# Fitting a minibinder to the helices of a DUF4398 protein

A tyrosine stood at one end of the site, offering a ring to lean on and a hydroxyl to hydrogen bond with. It belonged to the target, a DUF4398 domain-containing protein from Candidatus Uhrbacteria, and the binder facing it was a 78-residue miniprotein. All structures and outcomes here were computed, and none was measured at the bench.

Target sequence: MSKLTIALLTMALLGAGCLSKTPTTSNAPTSVQNQMNGIASSQEVLRAHGLLLVEAKTKGVDPYQVDDWRERGQQTSTLIQEGKYDEATREIEALNAEIRAFLDAME

Starting binder: GYIEAEAEAGGKKLTAKFEYDPDDEFLDPYIMLLLNALRVQDPTIKKATVTIVPDDDGEEEEYELKFEFKGNVWKQIN

The predicted pose of the binder on its target:
Amino acid sequence: MSKLTIALLTMALLGAGCLSKTPTTSNAPTSVQNQMNGIASSQEVLRAHGLLLVEAKTKGVDPYQVDDWRERGQQTSTLIQEGKYDEATREIEALNAEIRAFLDAME
Amino acid sequence: GYIEAEAEAGGKKLTAKFEYDPDDEFLDPYIMLLLNALRVQDPTIKKATVTIVPDDDGEEEEYELKFEFKGNVWKQIN
């Protein structure tokens, strides 16, 4: 009675149309993949950051300026610890662009 | 130089490694990336050892840091 009625209403309400969009396929299986991608992205931009600092030192940039860039890169560790890899990557990318522009302007 | 994080869980050894320039002594974001990578591989990991291996051109020696995952954060315990 009630079980059968509930089943019929559910089937009718969800007629073949409504759930066909389940294409929003759960992100549960890809959440690990998203984390791996975020880690890899952050690692890549951090490596670029370190290389930019070495280049700056080699070119004789003012040590106070190099220290400022280094400290700003280090501040992203909180974002990384919290798993906010997209935010960390964006901050490091902006920082790296700033360093690159500075180094390019020296030539 | 390089930095390597290592943990064991369920009889398996998991590792993650990152090369770095030893002149960049402020390693916090690199360490956090490695520690988080271990937990992505196996979320049951609660302890890890991080080995810092400097370049072999000076008097700097490699050393270990130990971390514990508590309260959703990694904390150094040595």

That tyrosine, Tyr85, lay on a helical surface with Ile39, Leu46 and Ile80, bordered by polar residues such as Gln43, Arg47, Gln74 and Gln81. The binder laid its helix across this surface, with a loop and strands alongside. Each candidate was made from the running best and compared with it, and every substitution was in the binder.

## The binder's helix and the loop before it

The first candidate was Lys13→Arg/Tyr30→Glu. Lys13, on the second strand, had no lasting contact with the target, while Tyr30, in the helix, rested on the target's Leu46 and hydrogen bonded to its backbone. The variant was predicted to be a stronger binder than the starting design and became the running best.

Arg13 only grazed the target's Leu14 and Gly15. Glu30 still lay against Leu46 but made no hydrogen bond to it, and the binder's Leu33 lost touch with that residue. An acid may have suited the neighbourhood of the target's Arg47, but the contacts did not explain the gain, and this candidate could not separate the two substitutions.

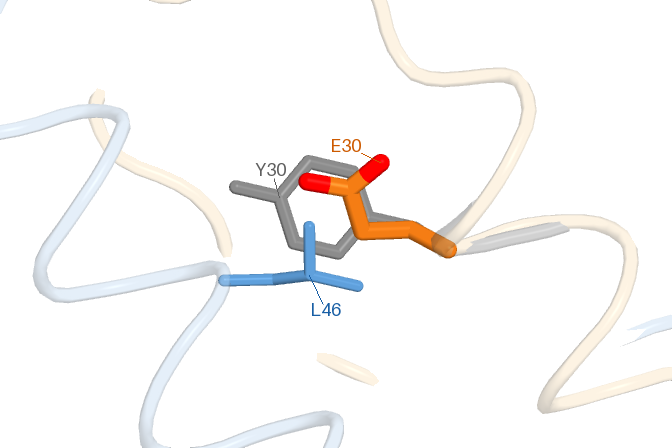
Tyr30→Glu beside the target's Leu46, with the old side chain gray, the new one orange and target residues blue. Each close-up shows one of several predicted models, with close polar atoms joined by dashes; the description keeps to bonds found in a majority of the models.

Phe18→Tyr added a hydroxyl to a second-strand ring that leaned on the target's Gln43. Had it been adopted, the target would have been held far more weakly, by the prediction. No reliable binding pose emerged, so there were no new contacts to read. The ring may have occupied a place with little tolerance for a polar tip.

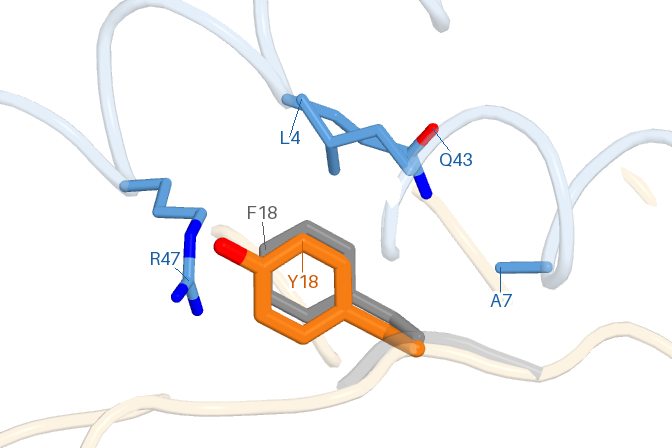
Phe18→Tyr laid onto the earlier pose, with the target's Leu4, Ala7, Gln43 and Arg47.

Leu33→Met changed the middle of the helix, where the leucine sat among the target's Ile39, Ser42, Gln43, Ile80 and Tyr85. According to the prediction, this variant bound far worse than the running best, and it could not be placed on the target with confidence. Methionine is hydrophobic too, but longer and more flexible, which suggested that this hollow was sensitive to shape.

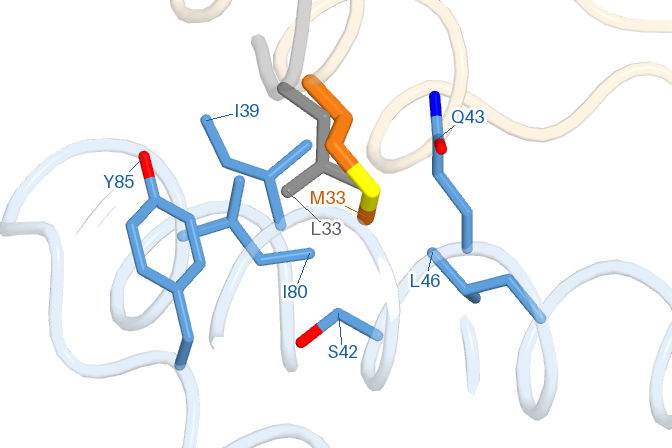
Leu33→Met among the target's Ile39, Ser42, Gln43, Leu46, Ile80 and Tyr85.

In Phe26→Tyr/Ala37→Val, the loop residue Phe26 had made a backbone hydrogen bond to the target's Gln74, and Ala37, in the helix, had touched the target's Met11 and Met36. The variant was expected to lose much of its affinity and was set aside.

The binder shifted, putting Tyr26 against the target's Gly50, Leu53 and Val54, and Val37 against Met36 and Ile39. Binder residues Asp28, Pro29 and Glu30 lost their contacts with Gln74, Ser77 and Leu46, respectively. Either enlarged side chain might have pushed the start of the helix out of position.

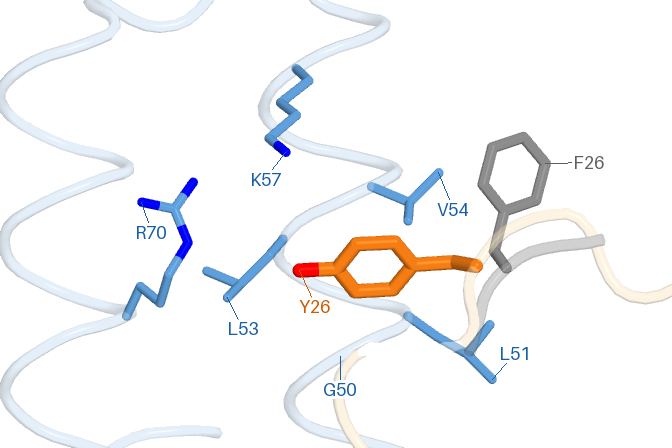
Phe26→Tyr with the old binder laid onto the new pose, near the target's Gly50, Leu53, Val54 and Arg70.

Leu33→Tyr put an aromatic ring in place of the leucine nestled between the target's Ile39, Ile80 and Tyr85. As a variant of the running best, it was modelled as a much weaker binder, with no credible pose. A large, rigid ring probably could not fit the space that leucine filled.

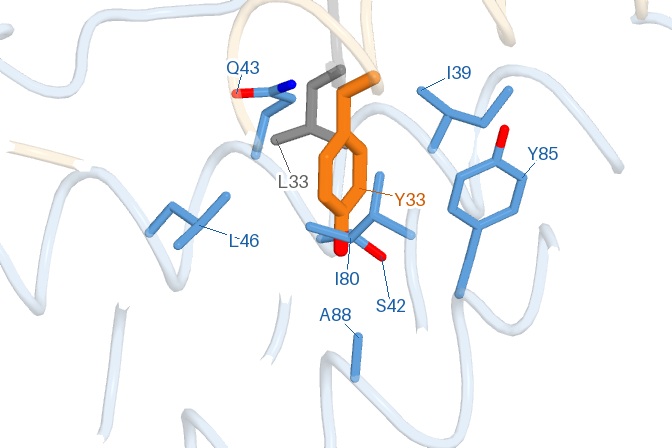
Leu33→Tyr with the target's Ile39, Ser42, Gln43, Ile80, Tyr85 and Ala88.

## The second strand and the middle of the helix

Lys12→Tyr replaced a strand residue that had no regular partner on the target. With it in place, the predicted hold on the target was far weaker. Tyr12 merely brushed the target's Lys21, yet the pose moved, and the binder's Phe18, Asp28 and Val73 lost their contacts with Gln43, Gln74 and Gln81, respectively. Why so peripheral a change had such reach was unclear.

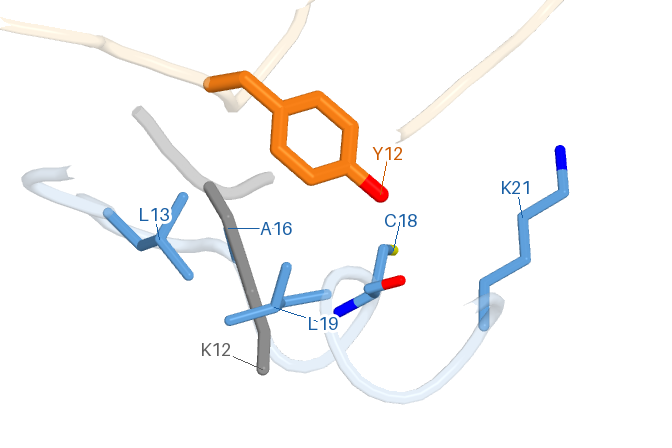
Lys12→Tyr with the old binder laid onto the new pose, near the target's Leu13, Ala16, Leu19 and Lys21.

Phe18→Thr exchanged the ring beside the target's Gln43 for a small, branched, polar side chain. The calculation had this variant binding far worse than the running best, without a dependable pose. Threonine generally sits well in strands, so the loss of the large nonpolar ring seemed the likelier cause.

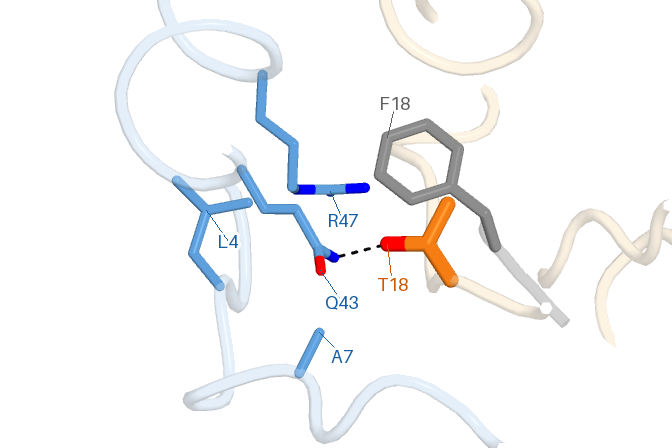
Phe18→Thr with the target's Leu4, Ala7, Gln43 and Arg47.

Tyr20→Phe removed a hydroxyl from a loop residue that made no persistent contact with the target. The variant was predicted to keep roughly the affinity of the running best and was not carried forward. Although the pose shifted, Phe20 also stayed clear of the target, so the hydroxyl apparently contributed little.

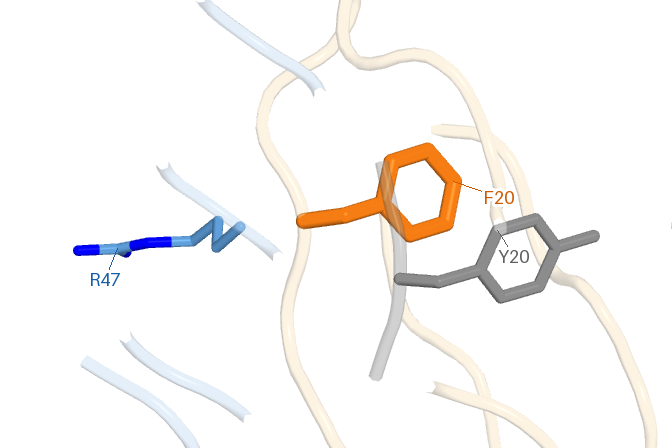
Tyr20→Phe near the target's Arg47.

Phe18→Lys placed a flexible, charged chain where the ring had met the target's Gln43. It was computed to be a far weaker binder, and no convincing pose was found. A positive charge near the target's Arg47 could have been unwelcome, but neutral replacements had fared badly too, so the missing phenyl ring was the simpler explanation.

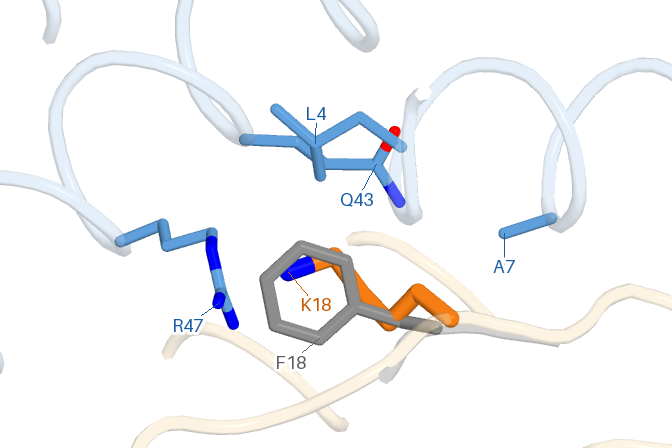
Phe18→Lys laid onto the earlier pose, with the target's Leu4, Ala7, Gln43 and Arg47.

Leu33→Ala cut back to a methyl group the side chain that reached the target's Ile39, Ser42, Gln43, Ile80 and Tyr85. Adopting it would have greatly loosened the predicted grip, and the model gave no trustworthy pose. Alanine favors helices, but presumably left the hollow unfilled.

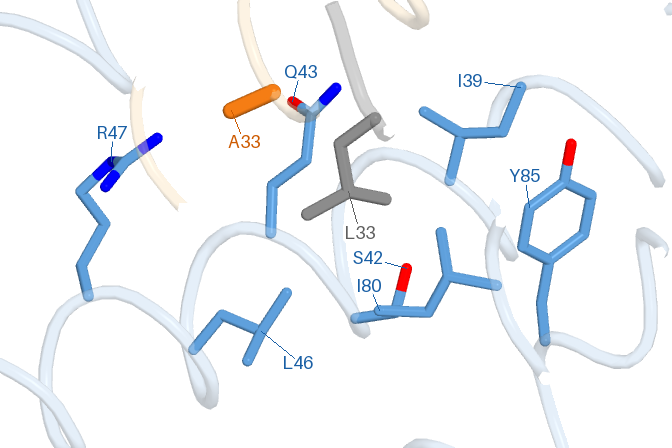
Leu33→Ala facing the target's Ile39, Ser42, Gln43, Ile80 and Tyr85.

Asp28→Asn/Leu33→Asn altered both the helix residue whose backbone hydrogen bonded to the target's Gln74 and the leucine in that same hollow. According to the prediction, the variant bound far worse than the running best.

In a shifted pose, Asn28 barely reached the target's Gln74 and Ser77. Asn33 touched Ile39, Gln43 and Ile80 and hydrogen bonded to Ser42, but no longer met Tyr85. The binder's Leu27 gained a backbone hydrogen bond to Ser77, while Phe18 left Gln43. Burying an amide between isoleucines was plausibly costly despite the new bonds, though Asn28 may have shared the blame.

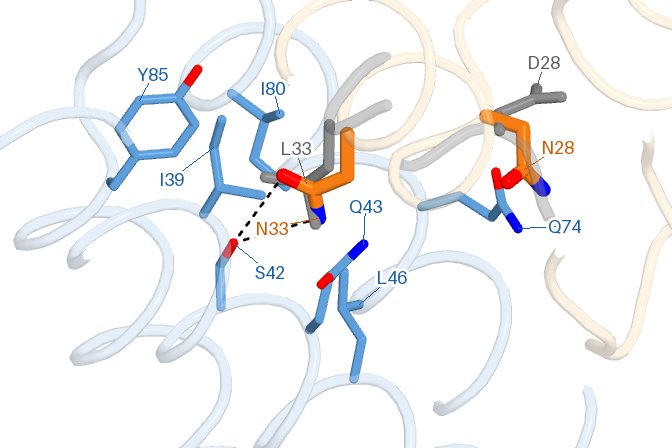
Asp28→Asn/Leu33→Asn with the target's Ile39, Ser42, Gln43, Gln74, Ile80 and Tyr85.

Phe18→Leu kept the side chain next to the target's Gln43 hydrophobic but took away its ring. The variant was expected to lose a great deal of affinity, and its pose was left unresolved. With tyrosine, threonine, lysine and leucine all faring badly, the position seemed to need phenylalanine's particular combination of flatness, size and nonpolarity.

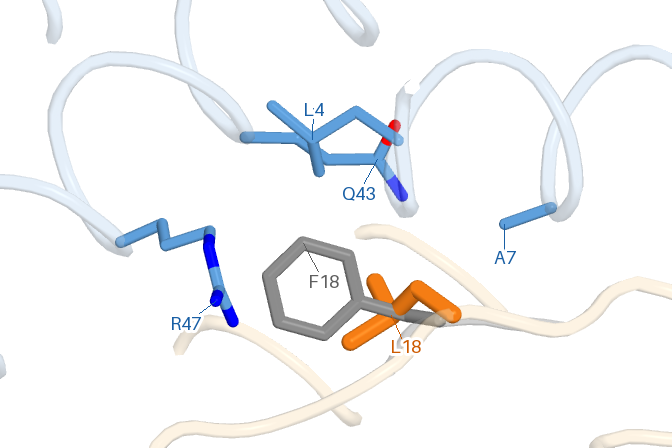
Phe18→Leu laid onto the earlier pose, with the target's Leu4, Ala7, Gln43 and Arg47.

## Along the helix's contact face

Met32→Leu changed a helix residue that lay against the target's Gln81. As a variant of the running best, it was predicted to be a stronger binder, and it was carried forward.

Leu32 touched the target's Ser77 as well as Gln81, and the pose adjusted. Having less conformational freedom than methionine, leucine may have settled more readily on this surface. The binder's Asp28 lost its backbone bond to Gln74, and Phe18 lost touch with Gln43. That last contact was therefore unlikely to explain the need for Phe18, which perhaps supported the binder's own fold.

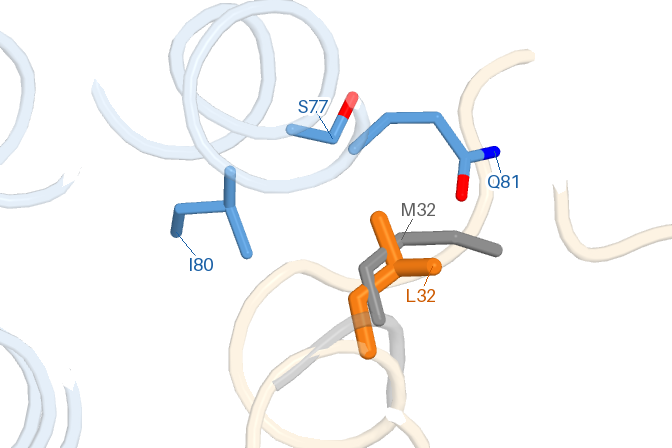
Met32→Leu against the target's Ser77, Ile80 and Gln81.

Val40→Ala/Val73→Ala shortened two binder valines. Val40, far along the helix, had rested on the target's Val32, Gln35 and Met36, and Val73, on the fifth strand, on Gln81. Had the pair been adopted, the modelled hold would have been weaker, so both valines stayed.

Each alanine only skimmed its former partners. The binder shifted, with Phe18 returning to Gln43 and Glu25 forming salt bridges to the target's Lys57 and Arg70. These gains apparently did not repay the lost packing, though the cost could not be assigned to either valine alone.

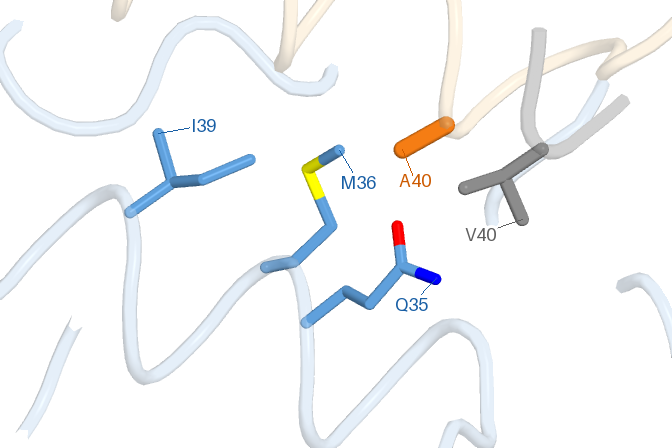
Val40→Ala with the old binder laid onto the new pose, beside the target's Gln35, Met36 and Ile39.

Pro29→Leu replaced a proline near the start of the helix that touched the target's Leu46, Gln74 and Ser77. According to the prediction, the variant bound better, and it became the running best.

Leu29 kept the same partners, but the binder reseated. Phe18 regained the target's Gln43, while Glu19 made a backbone hydrogen bond and Asp24 a salt bridge to the target's Arg47. In exchange, Glu30 left Leu46, Leu32 left Ser77, and Trp74 lost its backbone bond to Gln81. Leucine's longer nonpolar reach and less constrained backbone may have allowed a better fit.

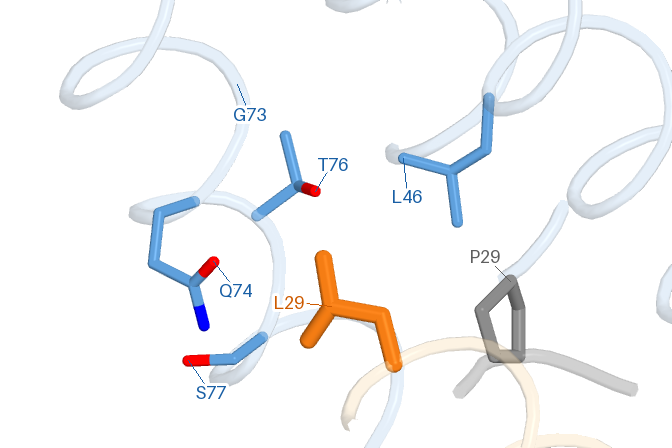
Pro29→Leu with the old binder laid onto the new pose, beside the target's Leu46, Gln74 and Ser77.

Glu30→Tyr restored the starting residue. By now Glu30 lay against the target's Gln43 and Arg47, with a hydrogen bond to the former and a salt bridge to the latter. The variant was predicted to lose affinity, and the glutamate was retained.

Tyr30 rested on Gln43 and Leu46 without either polar bond. The binder's Asp24 also lost its salt bridge to Arg47, although Glu25 gained one to Arg70. This single substitution showed that glutamate was preferred in this background, probably because it paired with the arginine.

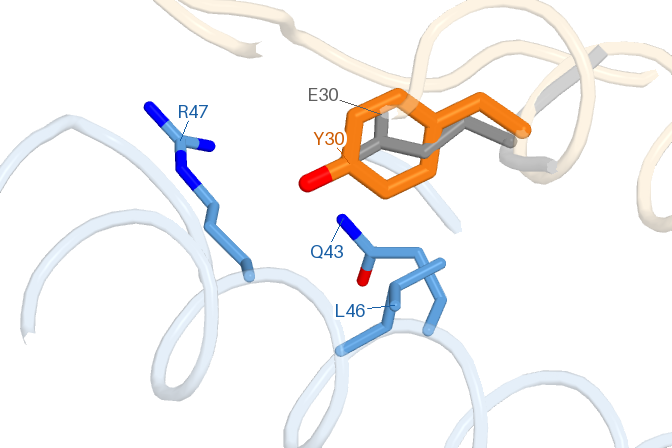
Glu30→Tyr beside the target's Gln43, Leu46 and Arg47.

## The flanking strands

Glu19→Asp shortened a second-strand residue whose backbone hydrogen bonded to the target's Arg47. It was computed to be about as effective a binder as the running best and was not kept. Asp19 preserved the bond, and the binder's Glu25 added a backbone bond to the target's Arg70. A main-chain contact would reasonably be indifferent to a small change in side-chain length.

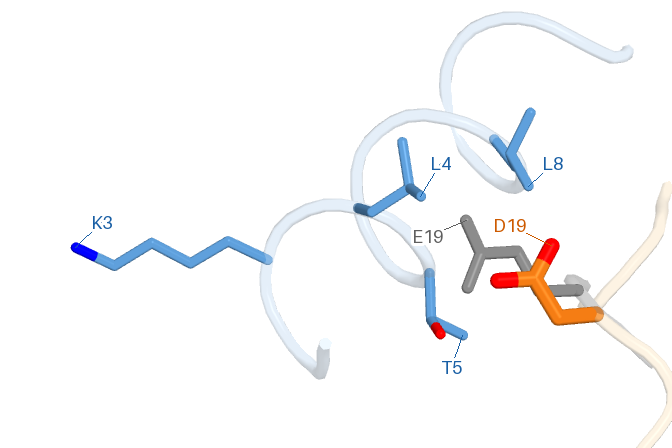
Glu19→Asp with the target's Lys3, Leu4, Thr5 and Leu8.

Val73→Lys introduced a charge where the valine touched the target's Gln81. With it, the target was predicted to be held about equally tightly, and the running best stood. Lys73 still lay on Gln81, while the binder's Glu25 picked up the target's Leu53 and Phe26 picked up Gly73. Lysine's aliphatic stem could probably stand in for valine at this edge.

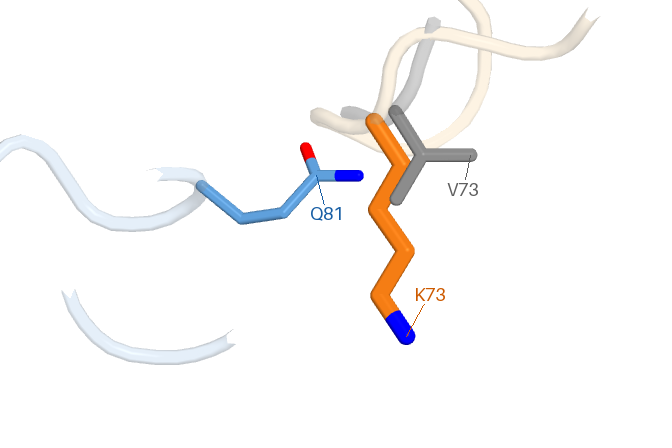
Val73→Lys against the target's Gln81.

## The assembled interface

The best design overall carried Lys13→Arg/Pro29→Leu/Tyr30→Glu/Met32→Leu. It was predicted to bind far better than the starting design, with a confidently modelled interface.

Final binder: GYIEAEAEAGGKRLTAKFEYDPDDEFLDLEILLLLNALRVQDPTIKKATVTIVPDDDGEEEEYELKFEFKGNVWKQIN

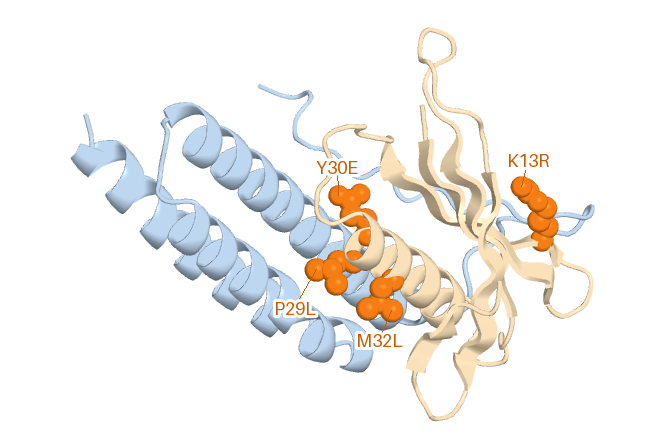
The final complex, with the target pale blue, the binder pale orange and the side chains that differ from the start as orange spheres.

## What the target wanted

The predictions favored a binder helix with leucines at positions 29, 32 and 33. Leu29 covered the target's Leu46, Gln74 and Ser77, Leu32 lay on Ile80 and Gln81, and Leu33 filled the hollow bounded by Ile39, Ile80 and Tyr85, where longer, bulkier and smaller replacements all fared badly. The binder's Asn36, never varied, hydrogen bonded to Tyr85 and the backbone of Ile80.

At the rim, they favored glutamate at binder position 30, which joined Asp24 in pairing with the target's Arg47, and phenylalanine at position 18, possibly for structural reasons. The binder's Phe26 spread over the target's surface from Leu46 to Leu53 and across to Arg70 and Gln74, while Val40 covered Val32, Gln35 and Met36. Positions 19, 20 and 73 tolerated the single substitutions tried.

The predictions argued against replacing Phe18 or Leu33, enlarging positions 26 and 37 together, trimming valines 40 and 73 together, or putting tyrosine at position 12. They favored a close nonpolar fit in the middle of the site, with acidic partners for the arginine at its edge.